The target was the aldehyde-activating protein of Dyella japonica, possibly a single domain of it: MPEITKETLRCDCGAIVMKVSGEPVARAVCHCNACRDLYGSSLLMATAWMPEQVEHHGDSAALLDYAHPVRDMHRYSCRRCGELVHGRNRLGMIVIPNARFARHHDGWLPERLMPTMHLFYASRVFDVVDDLPKYLEGWDGPLYT

The starting design was a 63-residue minibinder: MSEEEFEKKKKAIRRALKKGSKILRELLEQEDDGFFINPYSEEGIEILARYFKGVSEEELLEN

The two are predicted to dock like this:
Amino acid sequence: MPEITKETLRCDCGAIVMKVSGEPVARAVCHCNACRDLYGSSLLMATAWMPEQVEHHGDSAALLDYAHPVRDMHRYSCRRCGELVHGRNRLGMIVIPNARFARHHDGWLPERLMPTMHLFYASRVFDVVDDLPKYLEGWDGPLYT
Amino acid sequence: MSEEEFEKKKKAIRRALKKGSKILRELLEQEDDGFFINPYSEEGIEILARYFKGVSEEELLEN
């Protein structure tokens, strides 16, 4: 049987502990305004996971759940150190920013987690120069050229 | 949801994607969904089937 990849992620102070199993179901750089707003970053470079792939094993009292006031989106952070550890999109997927994995891997993102595309590039706040396809809108939107 | 119900829902989602579906189109065209997956992939079909658990096949197929 093939071996299932497992990683343990901890927030900066160690109170939040997540065990992440298997491969992400999606890998992307999202430029949409909702991700920018909710995650507080210029863009969101992240992986998406089924809920069953992410288990919380740390101090449950430390996990702060923020529900966006209008959208069916959540972000989760450590109440003690303030670190944003993941979100939950409106489809119920767990969205983990790449920085959470990069810290675990000496600051270098493993290939299996590297983004494969840009989404909602029409909403970008700066140009990104790379070889990845850049979809102006969602998954099947027109390509930026 | 039982395994039988889940498989039935996945089949309905596949039909809705092929035929065109108002509710699926409205979901997939939203700017802010952070949608990272190919909805035609096996993983995408499973996610949509879970999302539309409470939505009847008739409603999913309505165009």

The binder met the target through a long loop and two flanking helices. Its Phe36 lay on a hydrophobic patch including the target's Ala28, Ala46 and Leu119. Its Leu27 touched the target's Arg90 and Leu91, its Ile47 the target's Met50 and Met93, and its residues 38 to 40 the target's Trp139.

All structures and outcomes here were computed, not measured. Substitutions were carried forward only when a trial surpassed the running best.

## Trial 1: positions 36 and 37

Carrying phenylalanine 36 to threonine and isoleucine 37 to proline, the complex was predicted to be about as stable as the starting design's, which remained the running best. The small Thr36 left the hydrophobic patch for the target's Leu91, while Pro37 added the target's Val25. The binder's Phe35 gained the target's Leu44 and Ala48, perhaps compensating.

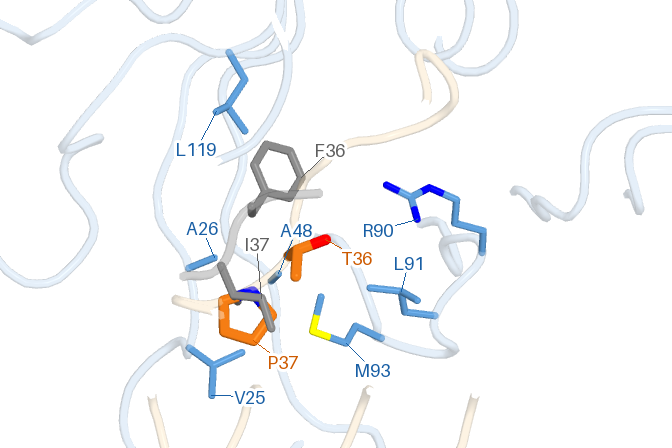
Phenylalanine 36 to threonine and isoleucine 37 to proline by the target's Val25 and Leu91, with old side chains gray, new ones orange and target residues blue. Throughout, dashed lines are the polar contacts of just the one model drawn; a bond that most other predictions lack is treated as absent in the text.

## Trial 2: positions 36, 39 and 40

Once phenylalanine 36 to leucine, proline 39 to aspartate and tyrosine 40 to leucine were introduced, the predicted interaction weakened sharply. No reliable placement emerged. Pro39 and Tyr40 had rested on the target's Trp139, and a charged aspartate may have suited that aromatic surface poorly.

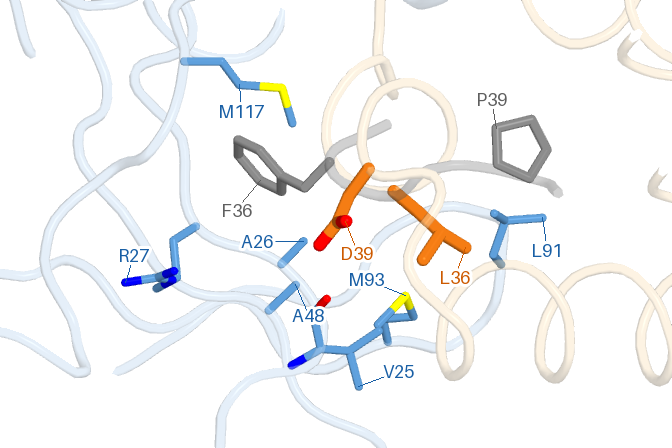
Phenylalanine 36 to leucine and proline 39 to aspartate, with the target's Ala26, Ala48 and Met93.

## Trial 3: positions 29, 30 and 37

In the variant with glutamate 29 to tryptophan, glutamine 30 to asparagine and isoleucine 37 to proline, predicted recognition improved, and all three were kept. Glu29 had made no lasting contact, whereas Trp29 spread its broad ring over the target's Glu137, Asp140 and Gly141. Asn30 traded packing on the target's Arg90 for a hydrogen bond to Arg71, and Pro37 exchanged the target's Met93 for Val25. The binder's Phe35 now occupied the hydrophobic patch, with Phe36 against the target's Leu91 and Trp139.

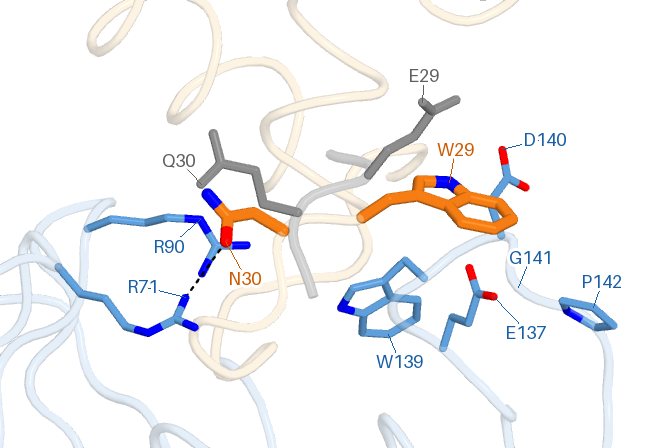
Glutamate 29 to tryptophan and glutamine 30 to asparagine, with the target's Arg71, Glu137 and Asp140.

## Trial 4: positions 27 and 33

With leucine 27 to tyrosine and aspartate 33 to asparagine, the modelled complex appeared less stable than the running best. Tyr27 still touched the target's Arg90 and Leu91 but lost a backbone hydrogen bond to Arg90. Asn33 lost the hydrogen bonds Asp33 had made to the target's Asn89 and Arg90, possibly loosening the loop.

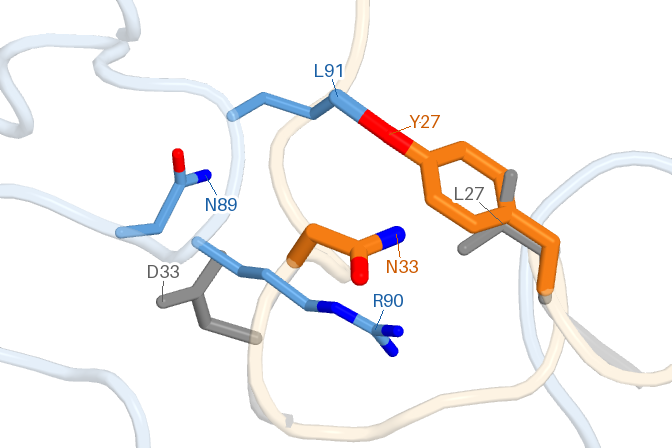
Aspartate 33 to asparagine and leucine 27 to tyrosine by the target's Asn89 and Arg90, the old binder overlaid on the new pose.

## Trial 5: positions 31, 35 and 47

After glutamate 31 to arginine, phenylalanine 35 to tryptophan and isoleucine 47 to leucine, the computed interaction weakened greatly. The binder found no convincing position. Glu31 had hydrogen-bonded to the target's Arg71 and Ser123, so a positive charge there may have been repelled. Tryptophan may also have overfilled the hydrophobic patch.

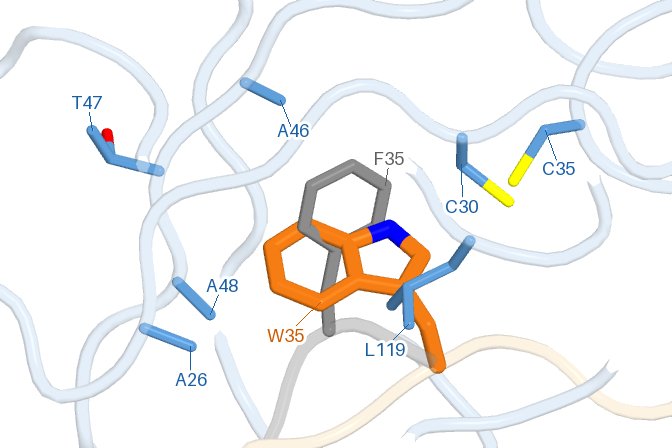
Phenylalanine 35 to tryptophan, with the target's Cys30, Ala46 and Leu119.

## Trial 6: positions 33 and 38

For aspartate 33 to glutamate with asparagine 38 to phenylalanine, predicted recognition was poorer, and the placement was uncertain. Asp33 had fitted against the target's Cys35, Met73 and Asn89, where glutamate's extra length may not have suited. Phe38 added bulk where Asn38 had touched the target's Trp139.

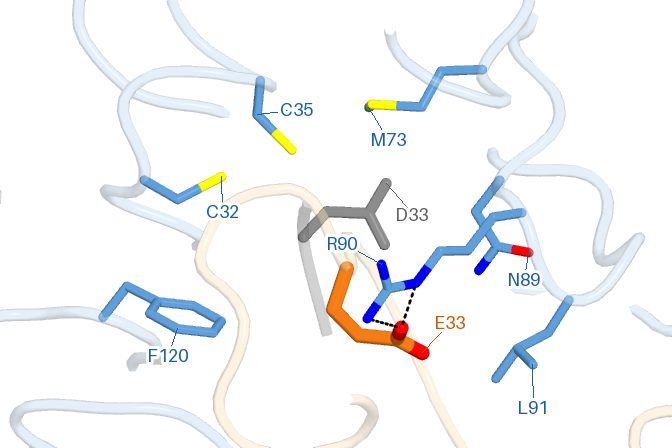
Aspartate 33 to glutamate, with the target's Cys35, Met73 and Asn89.

## Trial 7: positions 28 and 32

Carrying leucine 28 to alanine and aspartate 32 to glutamine, the complex was predicted to be less stable. Leu28 had only grazed the target, and Ala28 made no lasting contact. Neutral Gln32 lost the salt bridge to the target's Arg71 and the packing on Met73, the likelier cost.

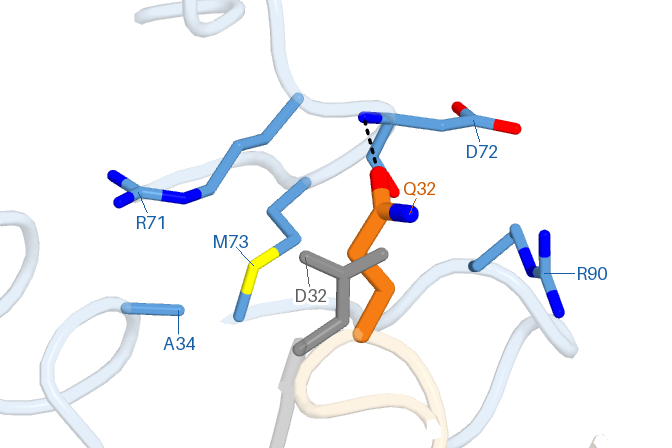
Aspartate 32 to glutamine, with the target's Arg71, Met73 and Arg90.

## Trial 8: positions 33 and 47

Once aspartate 33 to tyrosine and isoleucine 47 to valine were introduced, the modelled interaction weakened. Val47 retained the target's Met50 and Met93. The bulky Tyr33 hydrogen-bonded to the target's Arg90 but, like Asn33, gave up Asn89, suggesting that this link mattered.

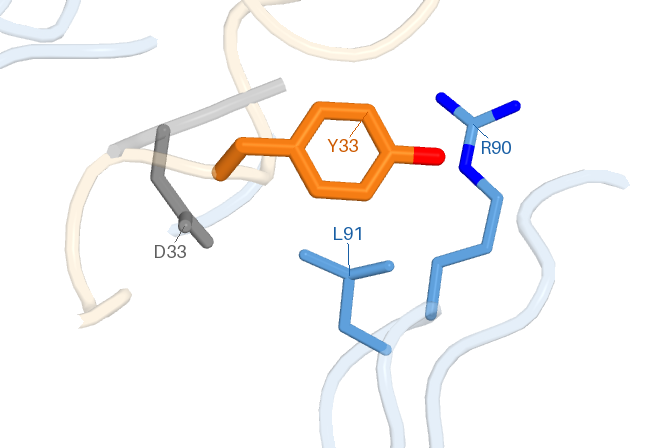
Aspartate 33 to tyrosine by the target's Arg90 and Leu91, the old binder overlaid on the new pose.

## Trial 9: positions 29, 36 and 40

In the variant with tryptophan 29 to alanine, phenylalanine 36 to glutamate and tyrosine 40 to glutamate, predicted recognition was far poorer. No dependable pose was found. Three interface rings vanished together, and negative charges arrived where Phe36 had met the target's Leu91 and Trp139 and where Tyr40 had hydrogen-bonded to its acidic Asp140.

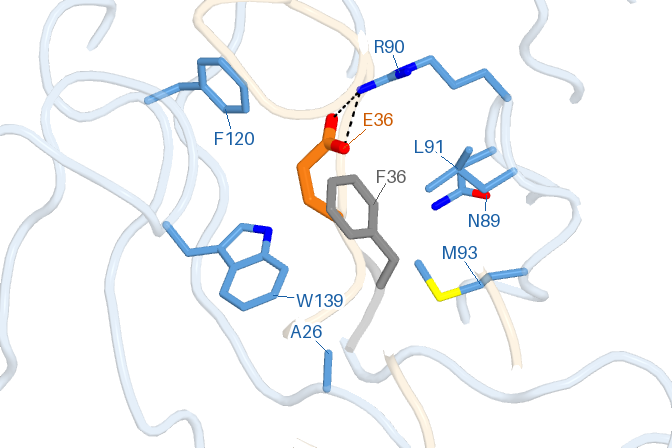
Phenylalanine 36 to glutamate, with the target's Leu91 and Trp139.

## Trial 10: positions 28, 43 and 51

With leucine 28 to phenylalanine, glutamate 43 to leucine and tyrosine 51 to histidine, the modelled complex appeared more stable and became the running best. Phe28 reached the target's Leu91, and His51 kept tyrosine's contact with that residue. Leu43 replaced a charge beside the target's nonpolar Val25. Better hydrophobic matching was a plausible cause, though no substitution was tested alone.

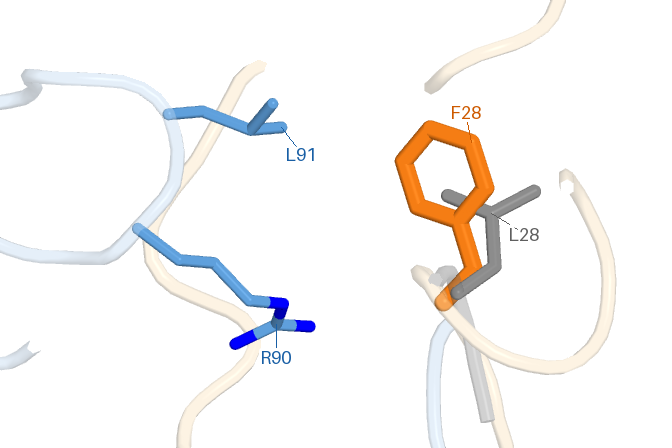
Leucine 28 to phenylalanine, with the target's Arg90 and Leu91.

## Trial 11: positions 27, 37 and 40

After leucine 27 to phenylalanine, proline 37 to phenylalanine and tyrosine 40 to asparagine, the predicted interaction weakened severely. The binder could not be placed reliably. Tyr40 had only brushed the target's Asp140, so suspicion fell more on crowding at position 27, beside the target's Arg90, or at position 37, beside its Val25.

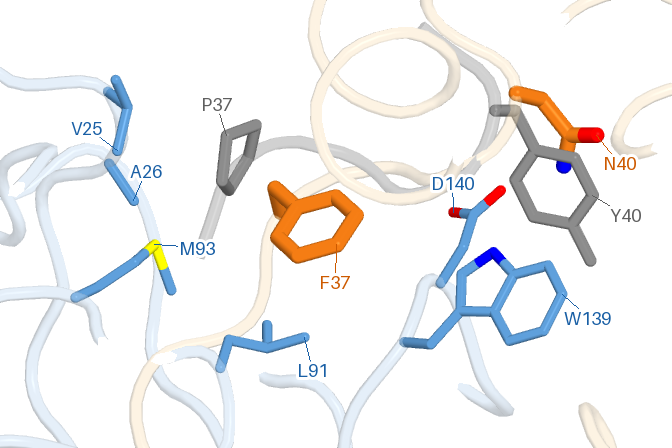
Proline 37 to phenylalanine and tyrosine 40 to asparagine, with the target's Val25 and Asp140.

## Trial 12: positions 33 and 47

For aspartate 33 to threonine with isoleucine 47 to valine, predicted recognition improved, and both were carried forward. Thr33 gave up the target's Cys35, Met73 and Arg90 but held Asn89 through a backbone hydrogen bond and packed on Leu91. Val47 preserved isoleucine's contacts. Since valine had also accompanied Tyr33, on an earlier design, the comparison hinted that position 33 needed compactness more than charge.

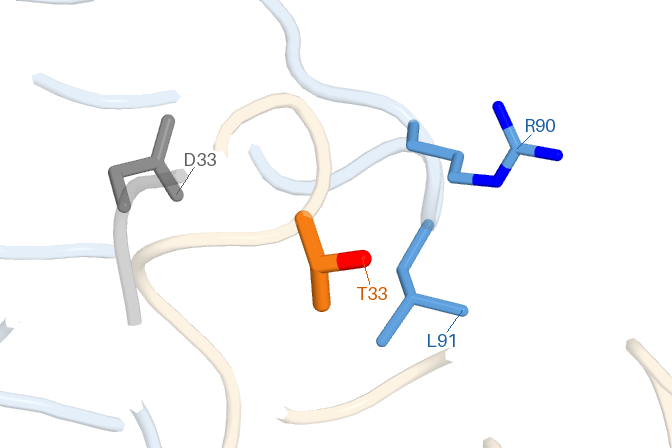
Aspartate 33 to threonine by the target's Arg90 and Leu91, the old binder overlaid on the new pose.

## Trial 13: positions 32 and 39

Carrying aspartate 32 to glutamine and proline 39 to valine, the complex was predicted to be much less stable. Gln32 kept its hydrogen bonds but again lost the salt bridge to the target's Arg71, as did the binder's Glu31. Val39 still touched the target's Trp139, though losing proline's rigidity may have unsettled the loop.

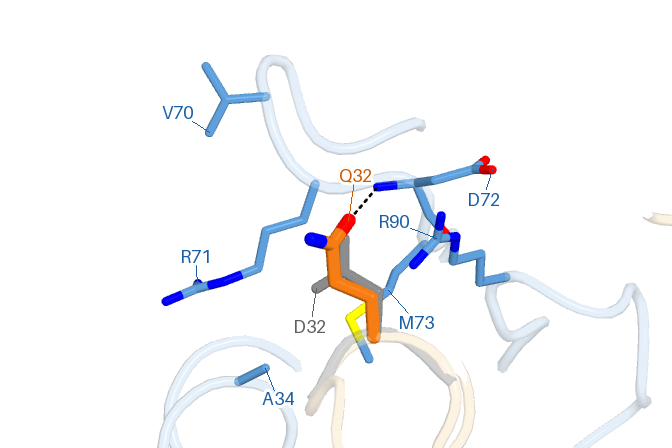
Aspartate 32 to glutamine, with the target's Arg71, Asp72 and Arg90.

## Trial 14: positions 33 and 51

Once threonine 33 to arginine and histidine 51 to phenylalanine were introduced, the computed interaction weakened greatly. Arg33 lost the bond to the target's Asn89 and brought positive charge close to its Arg90, probably causing repulsion. Phe51 kept the target's Leu91 and added Arg90.

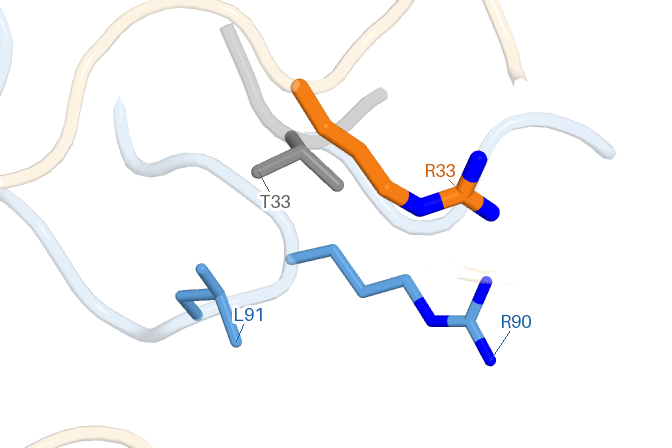
Threonine 33 to arginine, with the target's Arg90 and Leu91.

## Trial 15: positions 35 and 62

In the variant with phenylalanine 35 to leucine and glutamate 62 to lysine, predicted recognition improved, giving a new running best. Leu35 kept the backbone bond to the target's Asn89 and traded its Cys30, Leu44 and Val95 for Thr47 and Leu119. Position 62 made no lasting contact either way, so a better fit of leucine among the target's alanines was the likelier explanation.

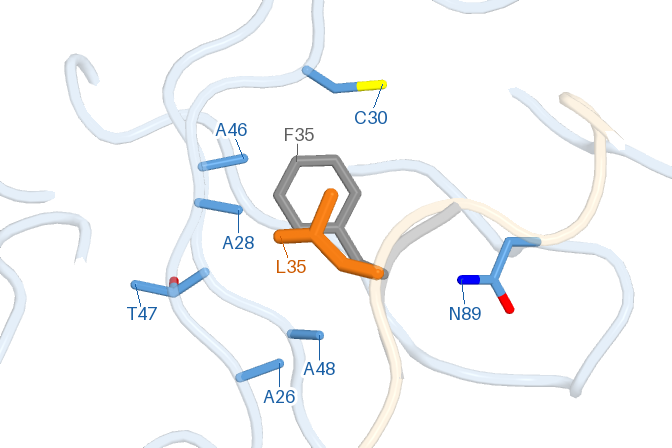
Phenylalanine 35 to leucine, with the target's Ala28, Ala46 and Ala48.

## Trial 16: positions 27, 40 and 51

With leucine 27 to arginine, tyrosine 40 to isoleucine and histidine 51 to phenylalanine, the modelled complex appeared far less stable. It had no trustworthy arrangement. Arg27 put a like charge where leucine had met the target's Arg90, and Ile40 lacked tyrosine's hydroxyl for bonding to its Asp140. Phe51, also present in trial 14, could have contributed.

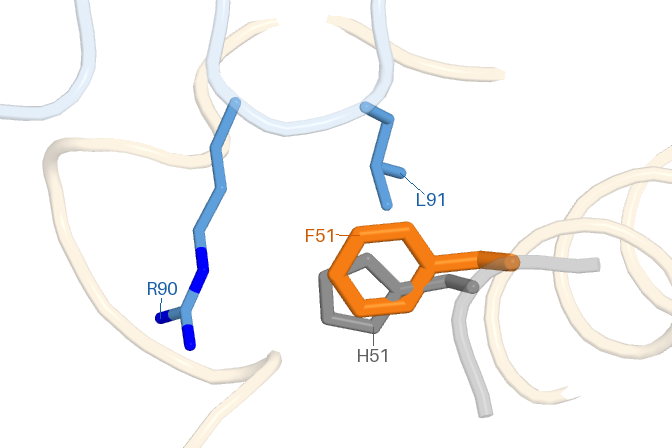
Histidine 51 to phenylalanine, with the target's Arg90 and Leu91.

## Trial 17: positions 28, 35 and 37

After phenylalanine 28 to asparagine, leucine 35 to serine and proline 37 to tyrosine, the predicted interaction weakened sharply. No credible placement remained. Small polar residues probably covered the target's Trp139 and hydrophobic patch poorly, while Tyr37 may have crowded its Val25 and Met93.

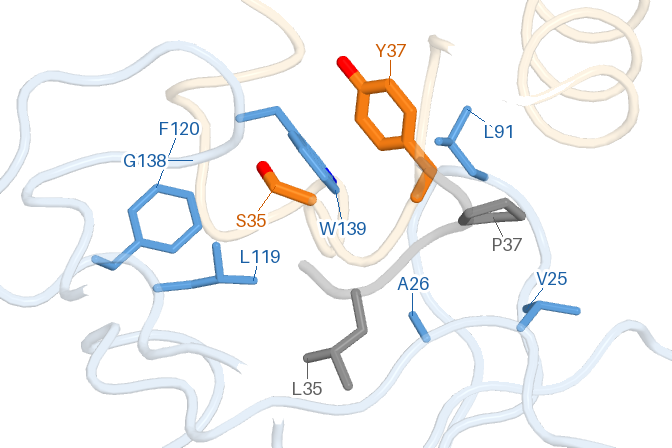
Leucine 35 to serine and proline 37 to tyrosine by the target's Val25 and Leu119, the variant overlaid on the earlier pose.

## Trial 18: positions 37 and 43

For proline 37 to methionine with leucine 43 to tryptophan, predicted recognition was far poorer, and the binder's position was unresolved. Both original residues had touched the target's Val25, so two larger side chains may have competed for limited room.

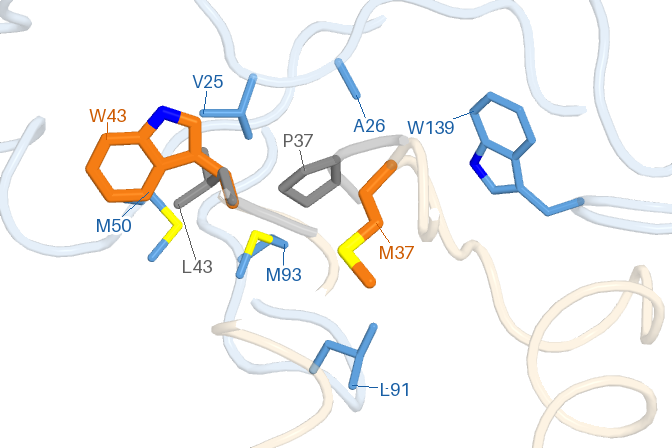
Proline 37 to methionine and leucine 43 to tryptophan by the target's Val25 and Met50, the variant overlaid on the earlier pose.

## The overall best

The best design came from trial 15 and included the substitutions of trials 3, 10 and 12. Its interface was modelled with confidence, and it was predicted to bind far better than the start: MSEEEFEKKKKAIRRALKKGSKILRELFWNEDTGLFPNPYSELGIEVLARHFKGVSEEELLKN

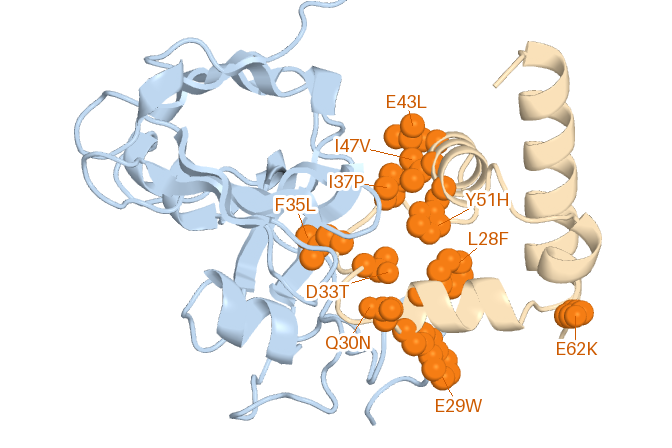
The final complex, with the target pale blue, the binder pale orange and side chains differing from the start as orange spheres.

## What the target wants

The predictions favored a binder whose loop paired hydrophobic packing with a few polar anchors, although substitutions came in groups and individual roles remained inferences. Leu35 suited the target's alanine-rich patch. Acidic Glu31 and Asp32 paired with the target's Arg71, and a compact Thr33 kept a hydrogen bond to its Asn89.

Around the target's loop from Glu137 to Pro142, the predictions favored rings: the binder's Phe28, Trp29, Phe36, Pro39 and Tyr40, the last hydrogen-bonded to the target's Asp140. The binder's Leu27, Pro37, Leu43, Val47 and His51 covered the target's Val25, Met50, Leu91 and Met93 with side chains of modest size.

The predictions argued against arginine at binder positions 27, 31 and 33, near the target's own arginines, and against neutralizing position 32. They also disfavored acids at 36, 39 and 40, serine or tryptophan at 35, and added bulk at 33, 37 or 43.